Substitutions in a minibinder against a SiaC family protein

The target is a SiaC family regulatory phosphoprotein domain-containing protein from Bacteroidota.

Target sequence: MKDLIIKETEKTPSVSLGTNGILKIEGRSIPEDAAKFFKPILDWTREFTAPEIRIDIKLEYFNTSSSKFILEMLRLIEGNPSNDNVLVNWFYEEGDLDVLESGQYFESIIGIPFKYIEYEEL

Starting binder sequence: SIDYVKNFDLDDPEELAFIVKMFGILSGRAKEMDKRFEAIRGGSKEALEKFKEAFDDRERRKAQ

A model of the two together, with the target as the first chain:
Amino acid sequence: MKDLIIKETEKTPSVSLGTNGILKIEGRSIPEDAAKFFKPILDWTREFTAPEIRIDIKLEYFNTSSSKFILEMLRLIEGNPSNDNVLVNWFYEEGDLDVLESGQYFESIIGIPFKYIEYEEL
Amino acid sequence: SIDYVKNFDLDDPEELAFIVKMFGILSGRAKEMDKRFEAIRGGSKEALEKFKEAFDDRERRKAQ
């Protein structure tokens, strides 16, 4: 399998899913059709495994539909017994408590540890 | 906005809990949505319809 790379748009994030176990989603996720946007991401994730997995989630904005598919991606990774040492780096902008609380809720309902990384607006 | 609701099975209690909780967090209305969720789980069709209306309204604003 190959790395999955999706370019950022105004309404969709950049996506970089490395077969080396470094997975990154960054930008805004407010797609008009979230199921269609996330389908290739979920398909890739179903086939993916690595001995160490780091998932960097840096979403400035995302809608509730995107949150469902992000959760599903994380659950696919958690549920694959060939995966090990999984960590989510959940990035949030300084003062954006809604994004921080979103990550905390995700962590509360899945078995993957999260680290919360504060950043300043560019 | 109907497509956002279509991505969730609101008859599945787990999906209902997730969408209501995430909406509350992302809209800054977590405490209010916790109360609405209890009414929706109790079978209130009015509470469900009010949630759907609030959901659609916010998703429209975020899409601009």
């Amino acid at each position: 399998m190959k790395d999955l790379i999706i370019k950022e748009t105004e309404k969709t994030p950049s996506v970089s899913l490395g077969t080396n176990g470094i997975l990154k989603i960054e930008g805004r996720s407010i797609p008009e059709d979230a199921a269609k946007f996330f389908k290739p991401i979920l398909d890739w994730t179903r086939e993916f495994t690595a001995p160490e997995i780091r998932i960097d989630i840096k979403l400035e904005y995302f809608n509730t539909s995107s949150s469902k598919f992000i959760l599903e991606m994380l659950r696919l990774i958690e549920g694959n017994p060939s995966n090990d040492n999984v960590l989510v780096n959940w990035f949030y902008e300084e003062g954006d408590l809604d994004v921080l609380e979103s990550g905390q809720y995700f962590e509360s309902i899945i078995g993957i540890p999260f680290k919360y990384i504060e950043y300043e607006e560019l | 906005s109907i497509d956002y609701v279509k991505n969730f099975d609101l008859d599945d209690p787990e999906e209902l809990a997730f969408i209501v909780k995430m909406f509350g967090i992302l809209s800054g209305r977590a405490k209010e949505m916790d109360k609405r969720f209890e009414a929706i789980r109790g079978g209130s069709k009015e509470a469900l319809e009010k949630f759907k209306e609030a959901f659609d309204d916010r998703e429209r604003r975020k899409a601009q």

Every structure and every effect on binding described here is predicted by computation, and none has been measured in a laboratory.

1. What happens when the starting binder, our first parent sequence, takes the substitution F8N? The change is predicted to be harmful. From a binder loop, F8 rests against the target's T64, S65 and K68, whereas the asparagine variant cannot be placed reliably on the target. A small polar amide probably cannot cover the surface that the ring does, and F8 stays.

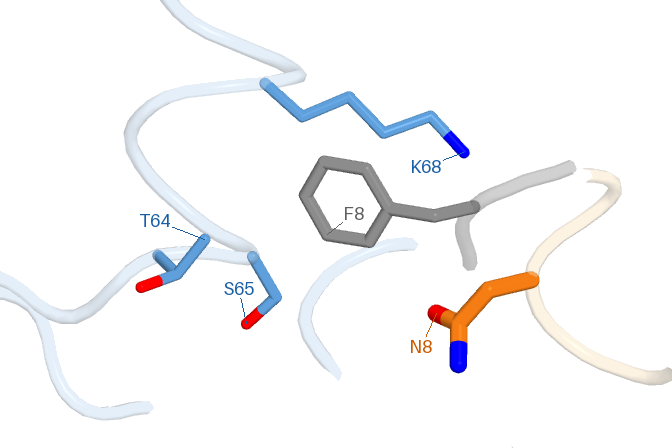
F8N beside the target's T64, S65 and K68, with the old side chain in gray, the new one in orange and target residues in blue. Only one of the repeated predictions is pictured each time, with dashes for its possible hydrogen bonds; some don't hold up in repeat predictions, and the text doesn't count them.

2. How does F18E, in the binder's first helix, fare? It is predicted to be very harmful. F18 lies against the target's S67, K68, L71, Y105, F106 and I109, a largely hydrophobic patch. With glutamate, no dependable bound structure emerges, plausibly because burying a charge among those side chains is costly.

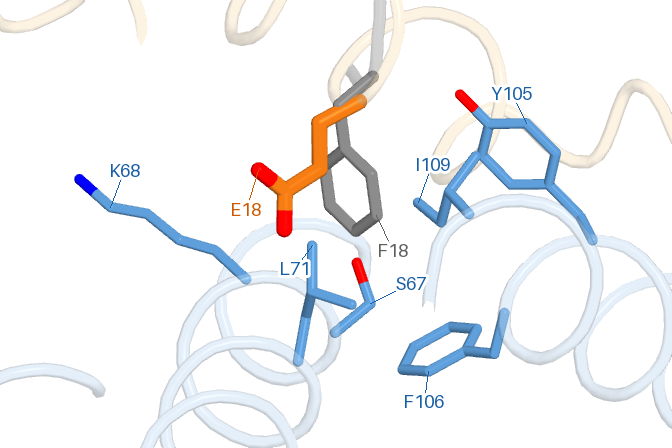
F18E, laid onto the parent's pose, among target residues S67, K68, L71, Y105, F106 and I109.

3. And what of I19K, one position along? This substitution is predicted to be harmful. The binder's I19 only grazes the target's T64, and the lysine variant's placement is uncertain, so the contacts explain little. One possibility is that a positive charge sits poorly near the target's K68.

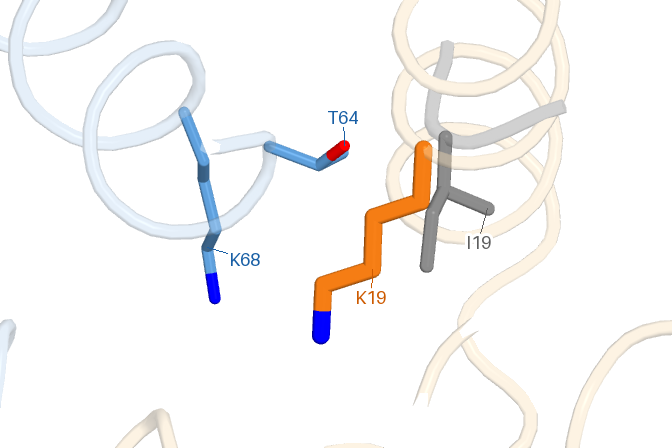
I19K with the target's T64 and K68.

4. What does F18M do? The prediction is that it is very harmful. Methionine is hydrophobic, yet the binder no longer settles convincingly on the patch around the target's L71, Y105 and F106. This suggests that being nonpolar is not enough here, and that the breadth and rigidity of the ring matter too.

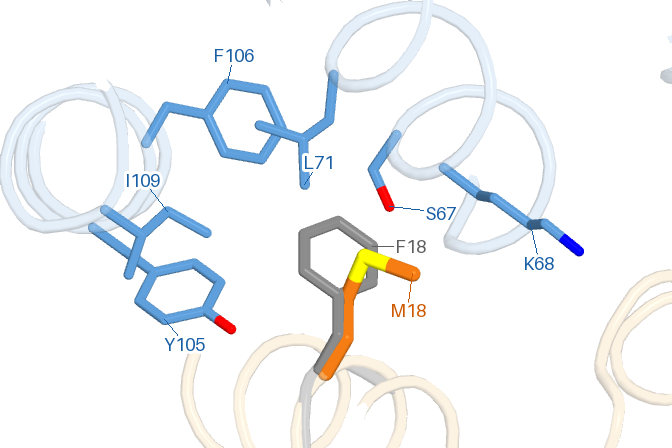
F18M among target residues S67, K68, L71, Y105, F106 and I109.

5. Back in the binder's early loop, what follows from N7F? It is predicted to be strongly harmful. N7 makes a backbone hydrogen bond to the target's K68 and leans on its F69, while the variant yields no trustworthy complex. A backbone bond could in principle survive the swap, so the larger ring may be crowding the site or reshaping the loop.

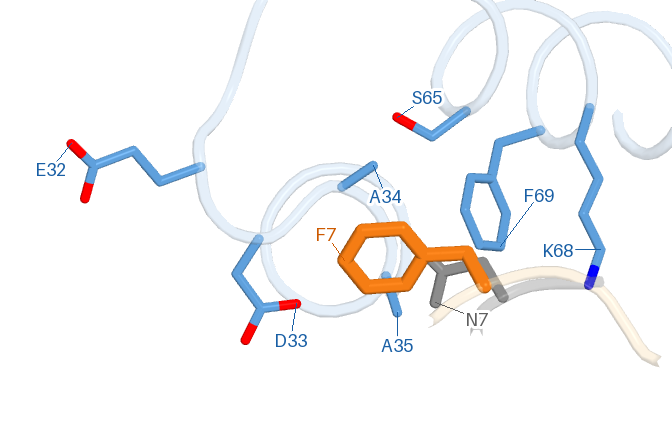
N7F with nearby target residues, including A35, S65, K68 and F69.

6. What should we expect from K62L, in the binder's third helix? This step is predicted to be very helpful. Lysine only brushes the target's I30 and Y61, whereas leucine sits against its N63. The binder's E59 also gains contact with N63 and hydrogen bonds to the backbone of the target's T64 and S65, although binder N7 loses target F69 and binder F8 loses target T64. A shorter, uncharged side chain may let this helix seat more closely. K62L joins the parent sequence.

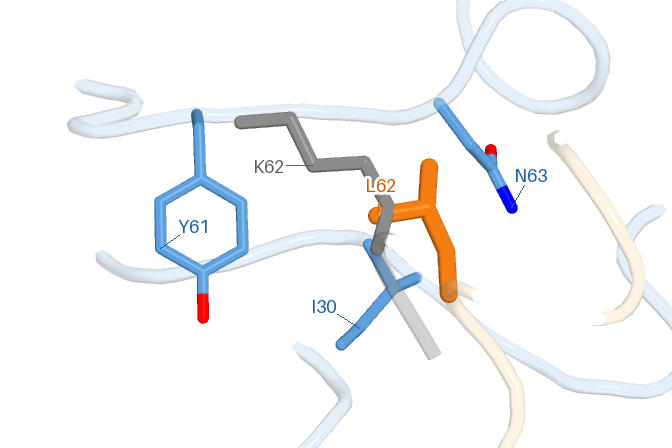
K62L beside the target's I30, Y61 and N63.

7. How does the new parent sequence respond to E59L? The substitution is predicted to be very harmful. From the third helix, E59 hydrogen bonds to the target's N63 and S65 and to the backbone of its T64 and S65. Leucine's side chain can make none of these bonds, which probably explains why the variant finds no well-defined position. E59 stays.

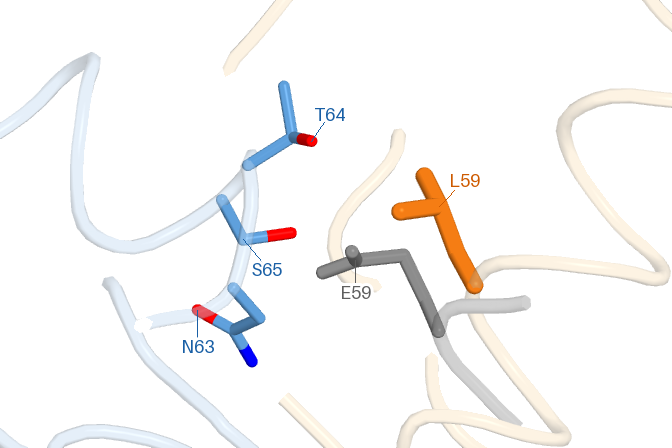
E59L, laid onto the parent's pose, with target residues N63, T64 and S65.

8. Where does F18D leave the design? It is predicted to be harmful. Aspartate still touches the target's L71, forms a salt bridge with its R75 and hydrogen bonds to its Y105, but gives up the ring's contacts with S67, K68, F106 and I109. Elsewhere, binder E15 gains packing against target K68, and binder Q64 loses a backbone hydrogen bond to target K11. The new polar bonds apparently do not repay the lost hydrophobic burial, so F18 is kept.

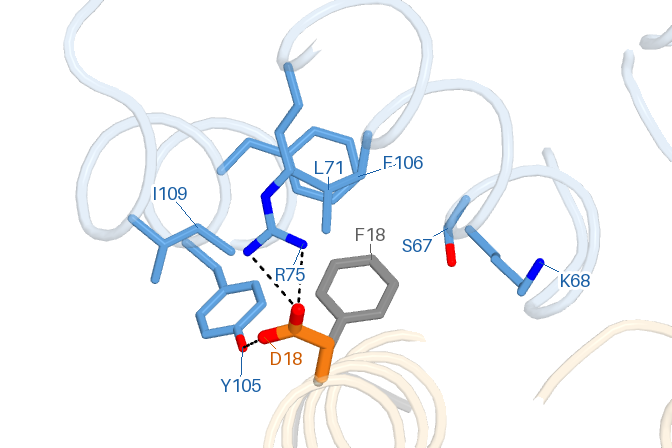
F18D with target residues including L71, R75, Y105 and F106.

9. What if the first helix takes F18N/M22Q? Together, these are predicted to be very harmful. In the parent sequence, M22 meets the target's T64, S67, S102, Y105 and F106, continuing the surface covered by the binder's F18. With amides at both positions, the bound arrangement becomes uncertain. Loss of a hydrophobic face is the likely cause, though this step cannot divide the blame.

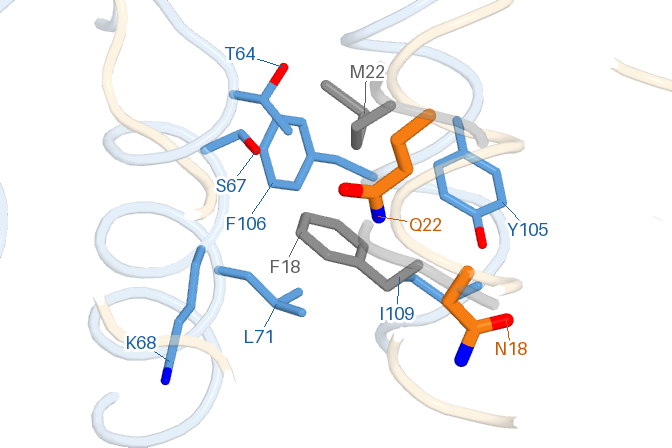
F18N/M22Q, laid onto the parent's pose, with target residues including T64, L71, Y105 and F106.

10. What comes of reversing a charge with E59K? This is predicted to be severely harmful. Glutamate can accept hydrogen bonds from the target's N63 to S65 stretch, whereas lysine's charged tip can only donate them, and the variant cannot be positioned with any certainty. Taken with E59L, the result suggests a need for an acceptor here.

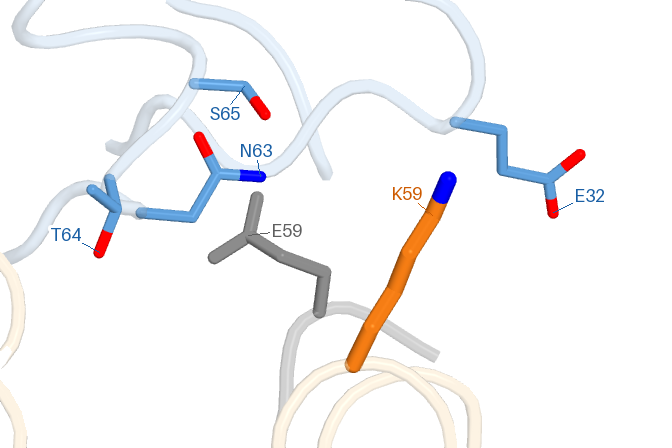
E59K beside the target's E32, N63, T64 and S65.

11. How about D56N/A63T, both in the third helix? The pair is predicted to be helpful. Neither aspartate nor asparagine at binder position 56 makes lasting contact with the target. At position 63, threonine keeps alanine's backbone hydrogen bond to the target's K11 and its contact with E32, and also reaches the target's P31. That added packing may contribute, but neither substitution is tested alone. Both enter the parent sequence.

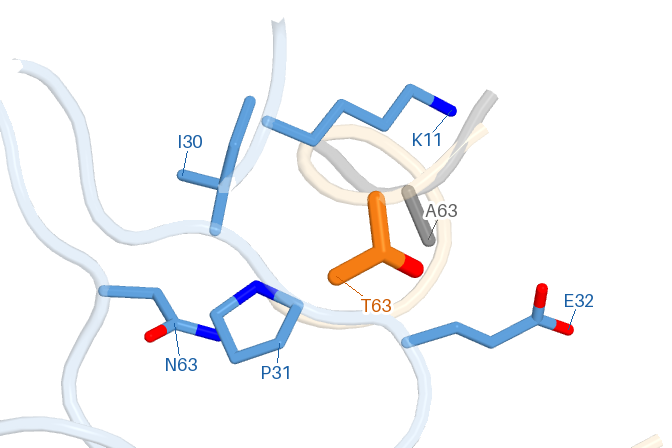
A63T with target residues K11, I30, P31, E32 and N63.

12. What is the effect of I25Y, farther along the first helix? It is predicted to be harmful. I25 nestles against the target's D98, E101, S102 and Y105. Tyrosine keeps all but D98, and the binder's E59 loses its hydrogen bond to the backbone of target S65. The bulkier ring may shift the binder enough to disturb that bond.

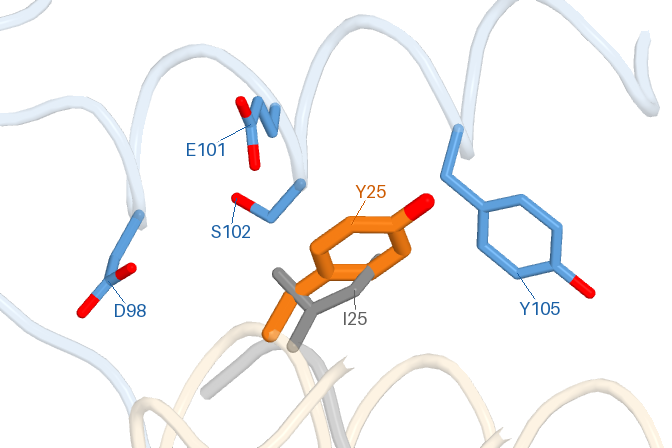
I25Y against the target's D98, E101, S102 and Y105.

13. And I25D at the same position? This one is predicted to be very harmful. Where isoleucine lies snugly along the target helix, aspartate only skims its D98 and S102, and the binder's M22 trades target T64 for F62. Lost packing is probably compounded by repulsion from the target's acidic D98 and E101.

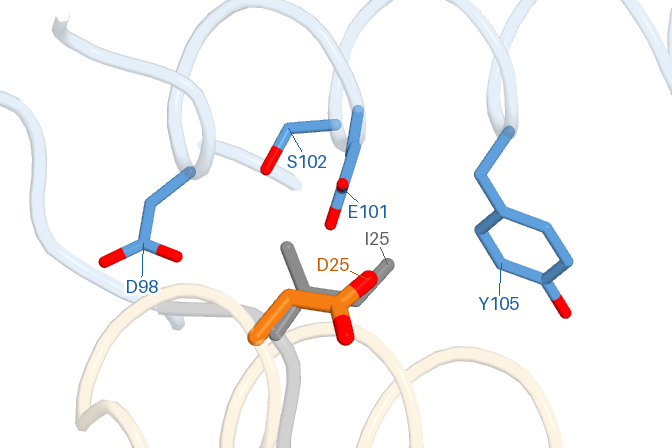
I25D against the target's D98, E101, S102 and Y105.

14. What do we get from E15I/I25H, both in the first helix? The combination is predicted to be harmful. The binder's E15 forms a salt bridge with target K68, which isoleucine can only lean against, and histidine at 25 makes just glancing contact with the target's D98, E101 and S102. Binder N7 loses its backbone bond to K68 and binder M22 loses target T64, while binder L26 gains target N63. Either substitution could be responsible, and neither is kept.

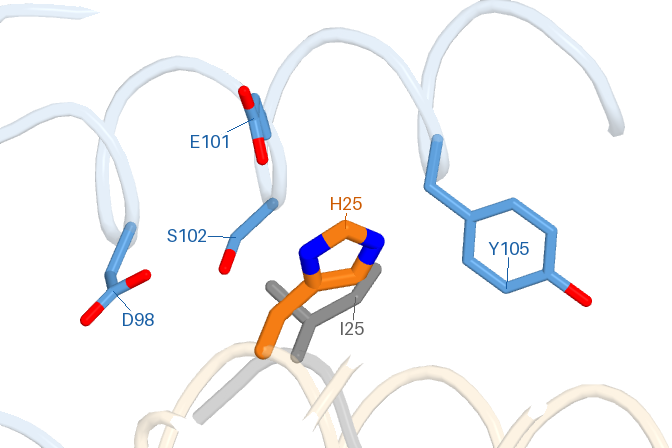
I25H with target residues D98, E101, S102 and Y105.

15. What does A17L bring to the first helix? It is predicted to be harmless, leaving the design about level with the parent sequence. Alanine and leucine alike scarcely reach the target's Y105, so the extra bulk seems to find little to engage. The parent sequence keeps A17.

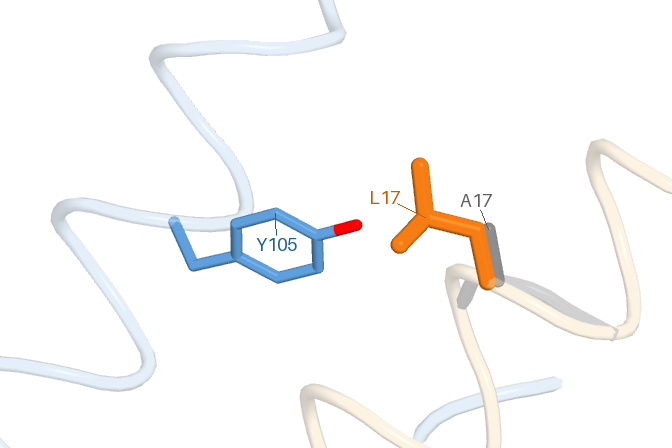
A17L beside the target's Y105.

16. How does I19M turn out? It is predicted to be helpful. Methionine, like isoleucine, only grazes the target's T64, so its own contacts do not explain the gain. However, binder N7 regains target F69 and binder F8 regains target T64. A flexible side chain without lysine's charge may help that loop settle. I19M is carried into the parent sequence.

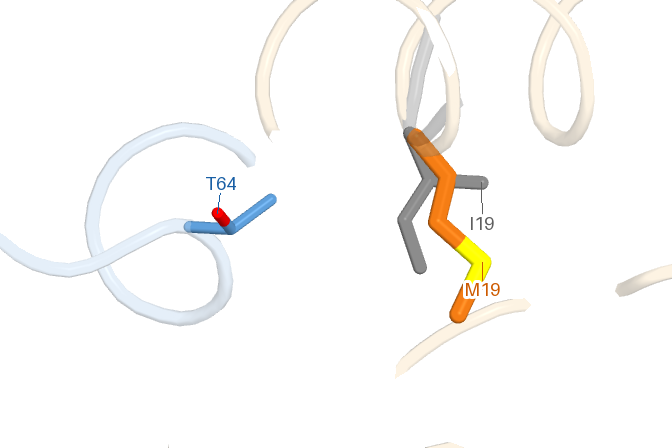
I19M beside the target's T64.

17. What happens with L62W in the third helix? The substitution is predicted to be harmful. Tryptophan keeps leucine's contacts with the target's Y61 and N63 and adds a hydrogen bond to Y61, but the binder's R58 loses its own bond to that tyrosine. The large ring seems to trade one bond for another, perhaps with a poorer fit, and L62 stays.

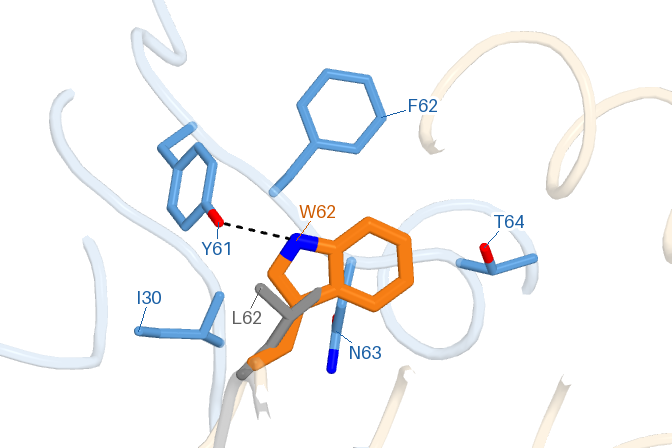
L62W with target residues I30, Y61, F62, N63 and T64.

The best design overall carries I19M/D56N/K62L/A63T. It is predicted to be far better than the starting binder, and its interface is modelled with confidence.

Final binder sequence: SIDYVKNFDLDDPEELAFMVKMFGILSGRAKEMDKRFEAIRGGSKEALEKFKEAFNDRERRLTQ

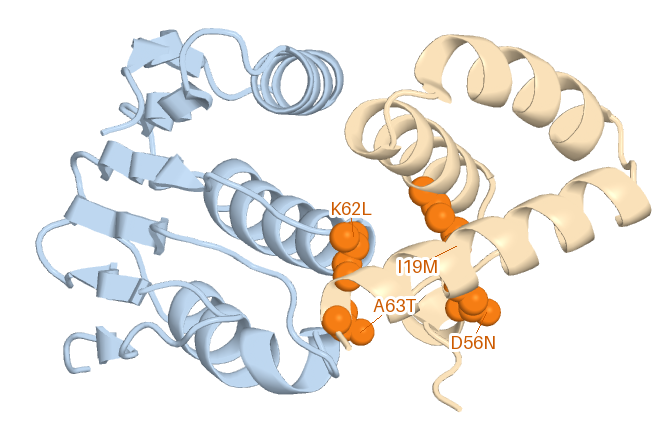
The whole final complex, with the target in pale blue, the binder in pale orange and side chains that differ from the start as orange spheres.

So what does this target want from a binder? The predictions favor a hydrophobic face on the binder's first helix, with F18 over the target's L71, Y105, F106 and I109, M22 alongside it, and a compact, branched I25 against the target's D98 to Y105 stretch. Around the target's K68, they favor the binder's N7 and F8 in the loop, and the modelled interface retains a salt bridge from an acidic E15. Methionine is preferred at binder position 19, apparently for indirect reasons.

On the third helix, the predictions favor glutamate at 59 to hydrogen bond with the target's N63, T64 and S65, and a medium-sized nonpolar leucine at 62 against its Y61 and N63. Threonine at binder position 63 is favored together with asparagine at 56, though their separate worth is unknown.

The predictions argue against replacing the binder's ring at 18, even with methionine, and against leucine or lysine at 59, aspartate at 25, lysine at 19 or 62, and asparagine at 8. Added bulk is no general remedy, since larger aromatic side chains at 7, 25 and 62 are all predicted to be harmful.